Student: The target is a PBP domain-containing protein from a Calditrichota bacterium. Its helical site mixes positively charged side chains with an aromatic ring and a glycine. How does a small binder accommodate both charge and grease?

The target sequence is MKYFQKLRMTFLLGILLCMAGTMSAQEEKGVFIVNESVPVESISKKDLEKIYLGKMKAWEGKLKISPCLMDEKTELGERFFDDVLDMSYRKFSGIWRKIVFSGSSPAPAEFKTSEEVIEYVSQHDGGMGFIPESMLEGLEGCKVLKIEGLESF

The starting 70-residue minibinder is DPSREELIEELRKIVMKYLDAMIEVDDDEEADKLYEEFLEEVKEFFKKYGIDDDYEEFVEKYGKLFGFPQ

The two are predicted to dock like this:
Amino acid sequence: MKYFQKLRMTFLLGILLCMAGTMSAQEEKGVFIVNESVPVESISKKDLEKIYLGKMKAWEGKLKISPCLMDEKTELGERFFDDVLDMSYRKFSGIWRKIVFSGSSPAPAEFKTSEEVIEYVSQHDGGMGFIPESMLEGLEGCKVLKIEGLESF
Amino acid sequence: DPSREELIEELRKIVMKYLDAMIEVDDDEEADKLYEEFLEEVKEFFKKYGIDDDYEEFVEKYGKLFGFPQ
């Protein structure tokens, strides 16, 4: 098989785009959520990046930030690294291994399901994560965090 | 002759050096090569100070920092 999986994906996506024109049903937009105790409703994209790279450790009022993320092999996790951080998971992991080794901070928790992300964020007073937009229905203990400069991913 | 604390600090410097270098590598083959260099430098460090009996325990504890099982 001479073609890479990426080439096959591009070919299939091209066909789907021609056929449907509205292929949004195959991609769910990602939205950020925080614990209801978090004192802000929005942050800048720069602050989002600082949080996930260990450069910002507290919300306003000195509430500790407890970030989590979807596993990089999930569709939403992959888009987070590709489209939000613009950084490979290898580099992200390397940065965090160094931070953890230095004793500065624990790494963000990683989960394979959106249900686990919701549970984590609702149980940690400064918790933060992201989930598919479709999961916002019936959300308890969490609220949407708006990211200035990023509508969705 | 070095104190225990001094040996620990020197070992932390070696680990930090390779953690820094690993951040710059985006290729699995290069990462594996860099990890082998790390293990060799640590092994030489343990031998130099006569603590090579502790090498296997070190690799077991810190091997996971580089994404390897041992």

Tutor: Initially, binder R12, V15, M16, L19, Y62 and L65 surround target F101, while binder I23 covers target K91, G94 and I95. Binder D20 and D28 form salt bridges with target K98 and R90, respectively. All structures and binding verdicts here are predictions from a modeled interface, not measurements. Each design is compared with the parent sequence, meaning the best so far.

Student: What does I23Q do in the binder's first helix?

Tutor: It is predicted to weaken binding. I23 lies over target G94, whose lack of a side chain leaves room for a hydrophobic partner. Polar glutamine probably suits that spot poorly, and the complex cannot be placed reliably.

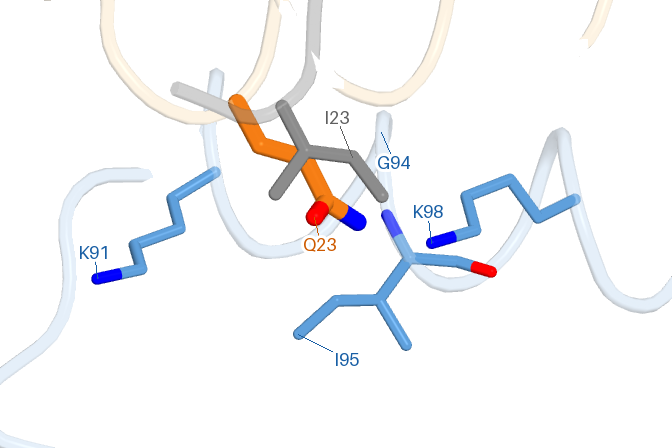
I23Q near target K91, G94, I95 and K98, with the old side chain gray, the new one orange and target residues blue. Here and below, any dashes link polar atoms that lie close in one sampled model; the discussion ignores those that don't recur across predictions.

Student: And D27Y/K64E?

Tutor: The pair is predicted to be harmless, without earning a place in the parent. Loop position 27 makes no lasting contact either way, and position 64 in the third helix only grazes target R97, whatever its charge.

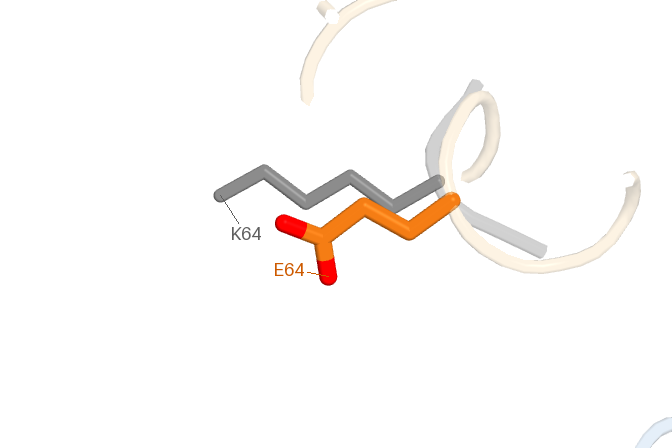
K64E, with no target residue close enough to draw.

Student: How does V15I/I23A fare?

Tutor: It is inferior by the score, and its placement is uncertain. V15 rests against target F101, and isoleucine keeps that hydrophobic character. Alanine leaves much less to cover target G94, a plausible cause, though the edits are not separated.

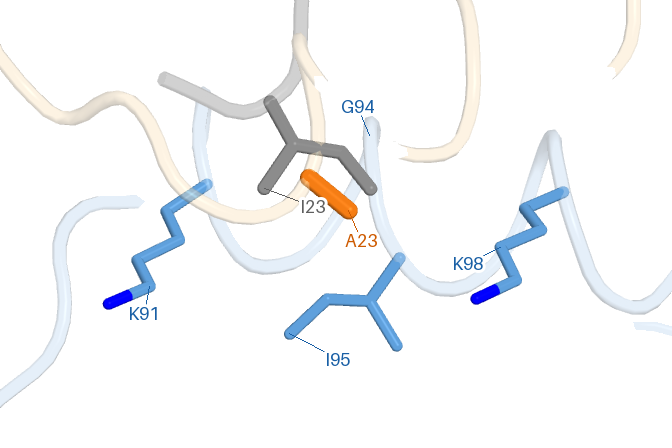
I23A beside target K91, G94, I95 and K98.

Student: What about D1M?

Tutor: Predicted binding is essentially unchanged, so the parent stays. Neither residue at this end of the binder engages the target.

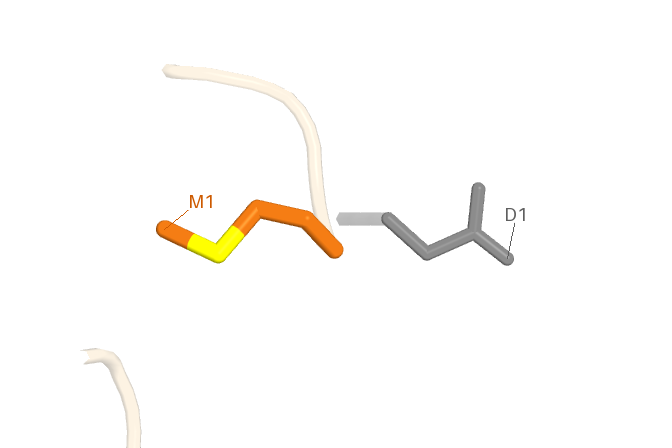
D1M, with no target residue within drawing range.

Student: What comes of V15I/D27N?

Tutor: This design is superior by the score and becomes the parent. I15 keeps the contact with target F101, and its extra carbon may improve the fit. N27 brushes target R90, which D27 did not consistently reach. Either edit could be responsible, but I23A now looks the likelier cause of the earlier loss.

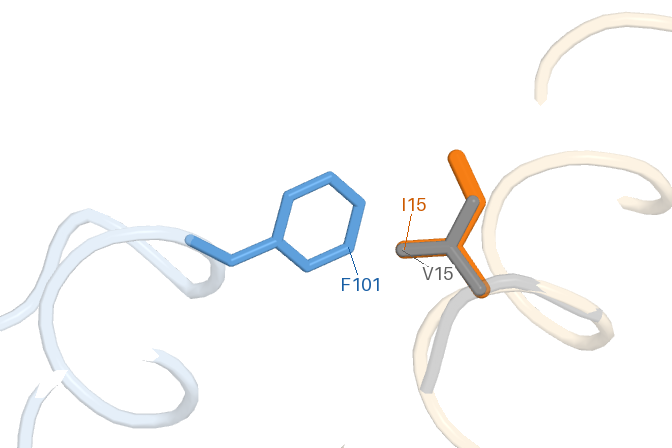
V15I next to target F101.

Student: How about R12W/L19A?

Tutor: Together they are predicted to be very harmful, and no dependable arrangement emerges. Both parent residues touch target F101, and L19 also meets target K98. Alanine may leave a gap, or tryptophan may crowd the ring.

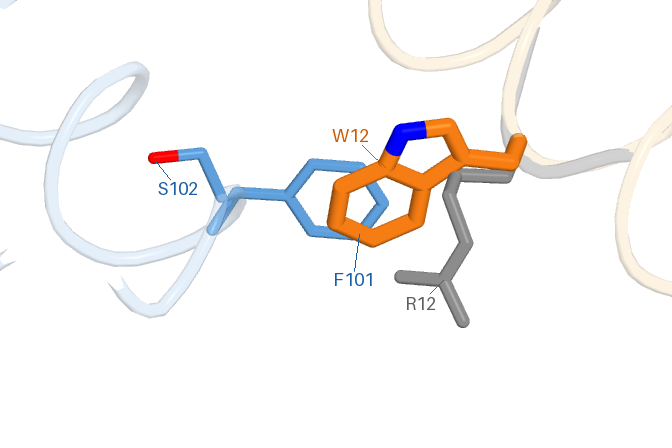
R12W laid onto the earlier design's pose, near target F101 and S102.

Student: And L19V/F66Y?

Tutor: Predicted binding weakens sharply, with the docking left unresolved. Valine is shorter than leucine and may fail to span target K98 and F101. Binder F66 only skims target R97, but its added hydroxyl could also matter.

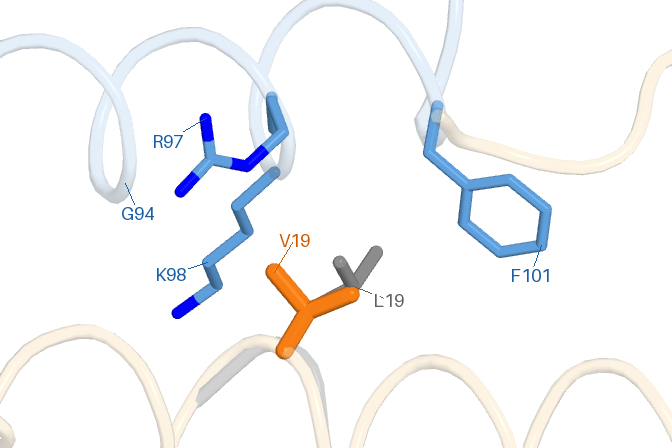
L19V overlaid on the earlier pose, with target G94, R97, K98 and F101.

Student: What happens with I15N/D20E?

Tutor: It is far inferior by the score and has no trustworthy placement. Asparagine puts a polar group where isoleucine meets target F101. Glutamate keeps the charge but lengthens the side chain paired with target K98. Either could disturb the fit.

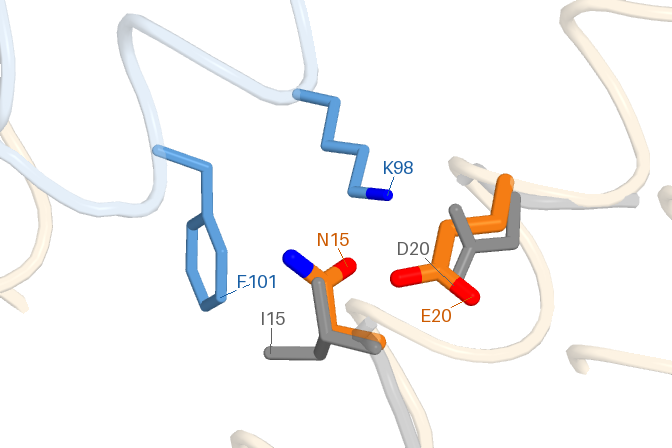
I15N/D20E superimposed on the earlier pose, near target K98 and F101.

Student: What about L19Q/N27Y?

Tutor: These edits are predicted to weaken binding greatly, leaving the binder's position unclear. Y27 was tolerated in an earlier design, so suspicion falls on glutamine replacing the hydrophobic leucine against target K98 and F101.

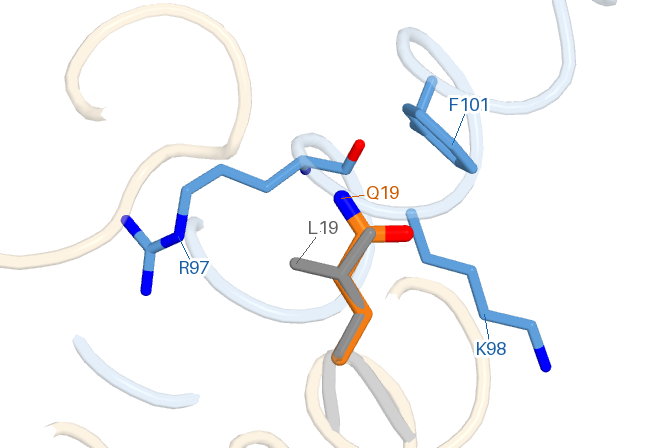
L19Q laid onto the earlier pose, beside target R97, K98 and F101.

Student: And R12Q/E24T?

Tutor: The predicted harm is large, and again no reliable complex forms. Glutamine shortens the side chain lying along target F101, while threonine cannot keep the salt bridge that binder E24 makes with target K91 in this parent. Their shares of the loss are unknown.

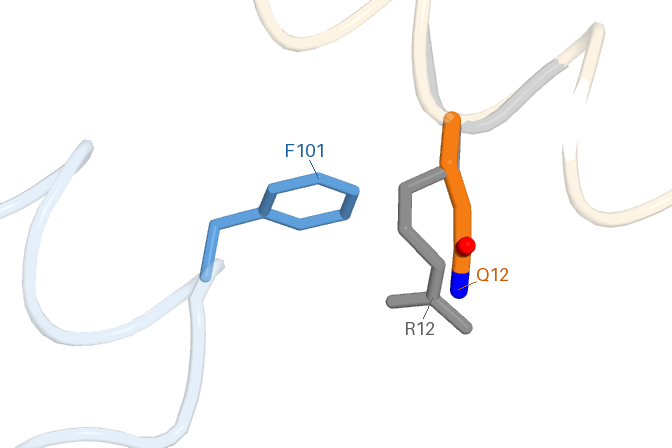
R12Q overlaid on the earlier pose, next to target F101.

Student: How does N27W/F66E do?

Tutor: It is inferior by the score. W27 merely grazes target R90, as N27 does, and E66 loses the light touch on target R97. Such marginal contacts explain little, though removing phenylalanine might loosen the binder's own core.

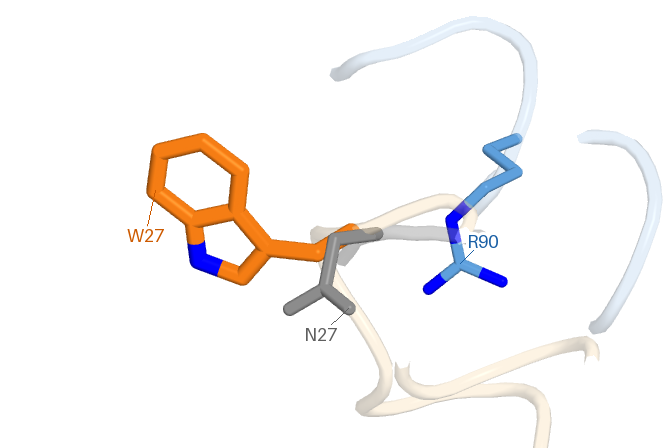
N27W near target R90.

Student: What does D26G/D28E do?

Tutor: It is predicted to be very harmful, and the docking becomes uncertain. Binder D26 brushes target R90, and D28, in the second helix, forms a salt bridge with it. Glycine may make the loop too flexible, or the longer glutamate may misplace the charge.

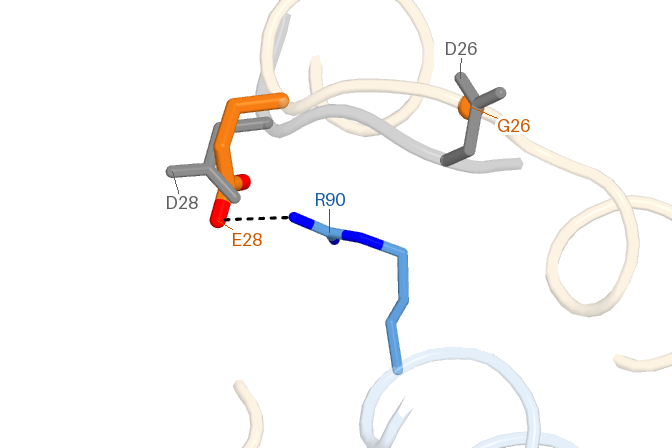
D26G/D28E around target R90.

Student: And D28W alone?

Tutor: Binding is predicted to weaken. Tryptophan trades the salt bridge for a glancing contact with target R90, and binder L19 loses touch with target K98. A bulky neutral ring seems a poor substitute for the acid here.

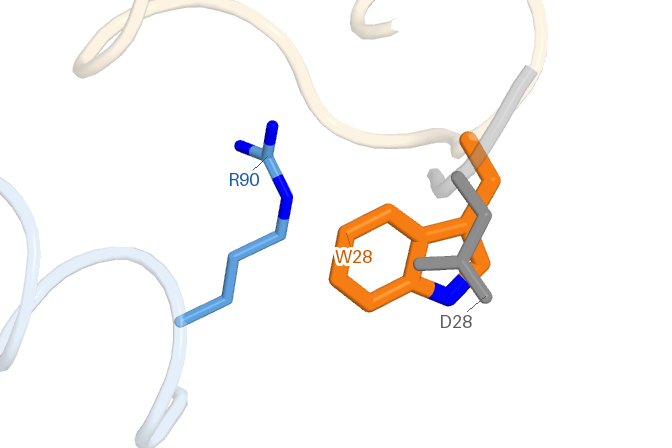
D28W beside target R90.

Student: What about E24M?

Tutor: That edit is predicted to be harmful. The salt bridge to target K91 disappears, and methionine finds no lasting contact in its place. As a single edit, it supports the value of this charge pair.

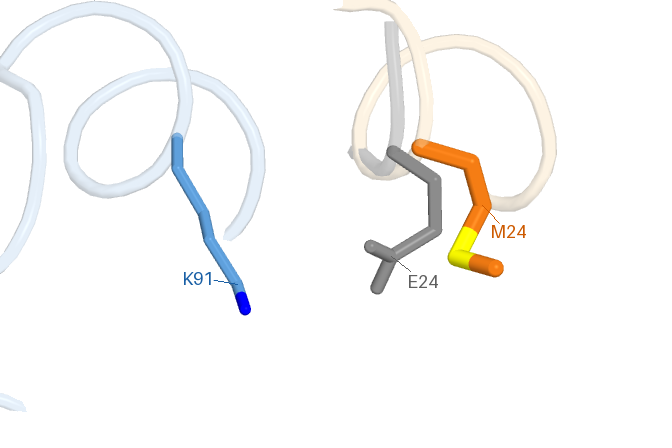
E24M near target K91.

Student: How does V25A/G67D fare?

Tutor: It is predicted to strengthen binding and is carried forward. Both positions lie in loops. A25 grazes target R90 as valine did, while position 67 goes from brushing target R97 to making a backbone hydrogen bond with it. Binder K64 gains such a bond to R97 too, L65 settles against that arginine, and M22 gains one to target R90.

Meanwhile, binder L19 leaves target F101, and the salt bridge from D28 to target R90 is lost. The binder appears to reseat itself, with gains outweighing losses, but neither edit can take sole credit.

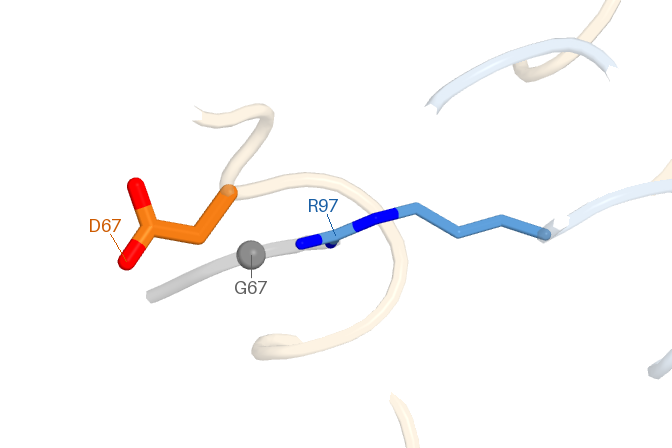
G67D next to target R97.

Student: And L39K, in the second helix?

Tutor: By the score, it is inferior. Neither residue engages the target, so contacts do not explain this. Lysine may disturb the hydrophobic packing between the binder's helices.

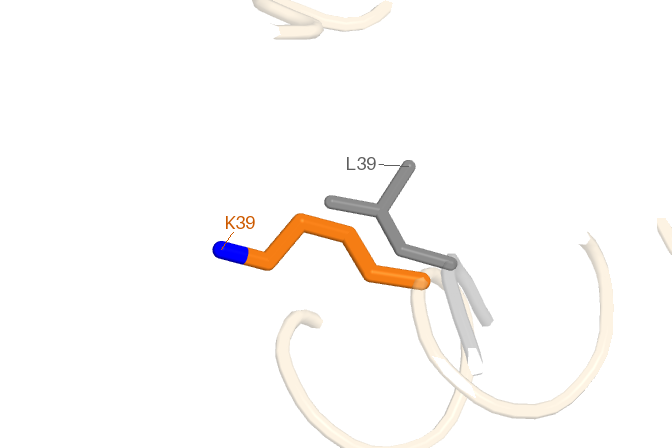
L39K with the old binder laid onto the new pose and no target residue close enough to draw.

Student: What does L19I do?

Tutor: It is predicted to weaken binding severely. L19 rests against target K98, whereas the isoleucine variant cannot be placed with confidence. The two are equally large and similarly hydrophobic, so shape probably matters: isoleucine branches nearer the backbone. A need for leucine's shape also fits the alanine, valine and glutamine designs.

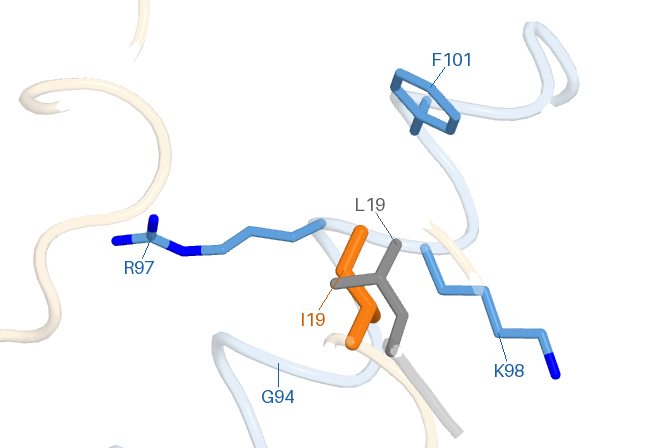
L19I among target G94, R97, K98 and F101.

Student: And F68Y?

Tutor: It is predicted to be harmful. From its loop, binder F68 lies against target R90, G94 and R97, but tyrosine keeps only R90. The contacts from binder M22 to R90 and from L65's packing against R97 go, while L19 regains target F101 and D28 regains its salt bridge. The hydroxyl may not fit, partly undoing the reseating.

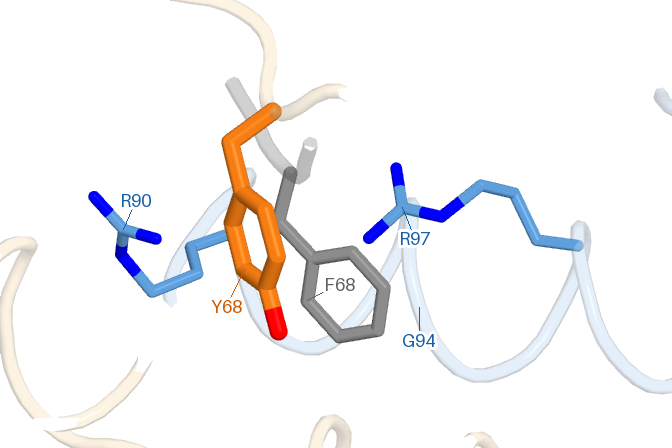
F68Y with target R90, G94 and R97.

Student: What about K64P?

Tutor: It is predicted to be helpful and joins the parent sequence. The backbone hydrogen bond to target R97 persists, so the contacts offer no explanation. Proline may hold the backbone in a useful shape. Charge alone seems less likely, since the earlier design containing K64E made little difference.

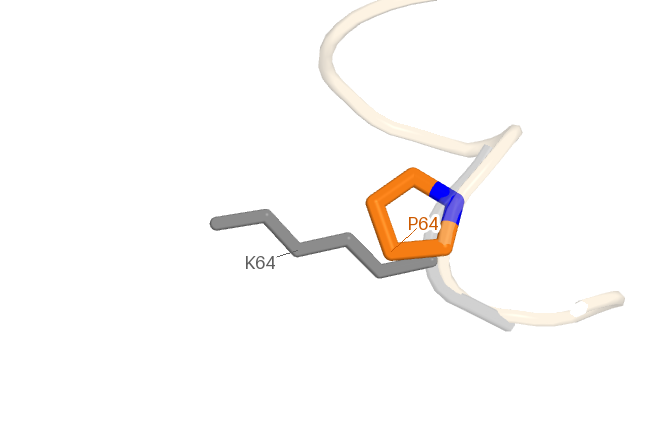
K64P, with no target residue near enough to draw.

Student: Which design is best overall?

Tutor: The one carrying V15I/V25A/D27N/K64P/G67D. It is far superior to the start by the score, with a confidently modeled interface.

Its sequence is DPSREELIEELRKIIMKYLDAMIEADNDEEADKLYEEFLEEVKEFFKKYGIDDDYEEFVEKYGPLFDFPQ

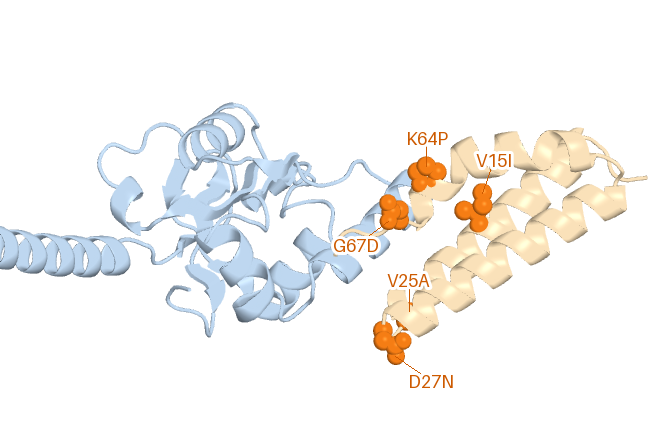
The final complex, with the target pale blue, the binder pale orange and side chains that differ from the start as orange spheres.

Student: So what does this target want from a binder?

Tutor: The predictions favor well-fitted hydrophobic surfaces edged with acids. Target F101 is surrounded by binder R12, I15, M16, Y62 and L65, which offer rings or nonpolar stretches of side chain. Binder L19 meets target K98, and I23 and F68 cover target G94, with P69 against target Y89 and S93. Leucine at 19, isoleucine at 23 and phenylalanine at 68 each outperform the alternatives tried.

The favored acids are binder D20, facing target K98, and E24, facing target K91. The target's arginines take backbone hydrogen bonds, R90 with binder M22 and R97 with P64, L65 and D67.

The predictions argue against polar or smaller side chains at binder positions 19 and 23, removing the acid at 24, a bulky ring at 28 and lysine at 39. Even mild-looking swaps such as L19I and F68Y are disfavored, which suggests that this site needs the right shape as well as the right chemistry.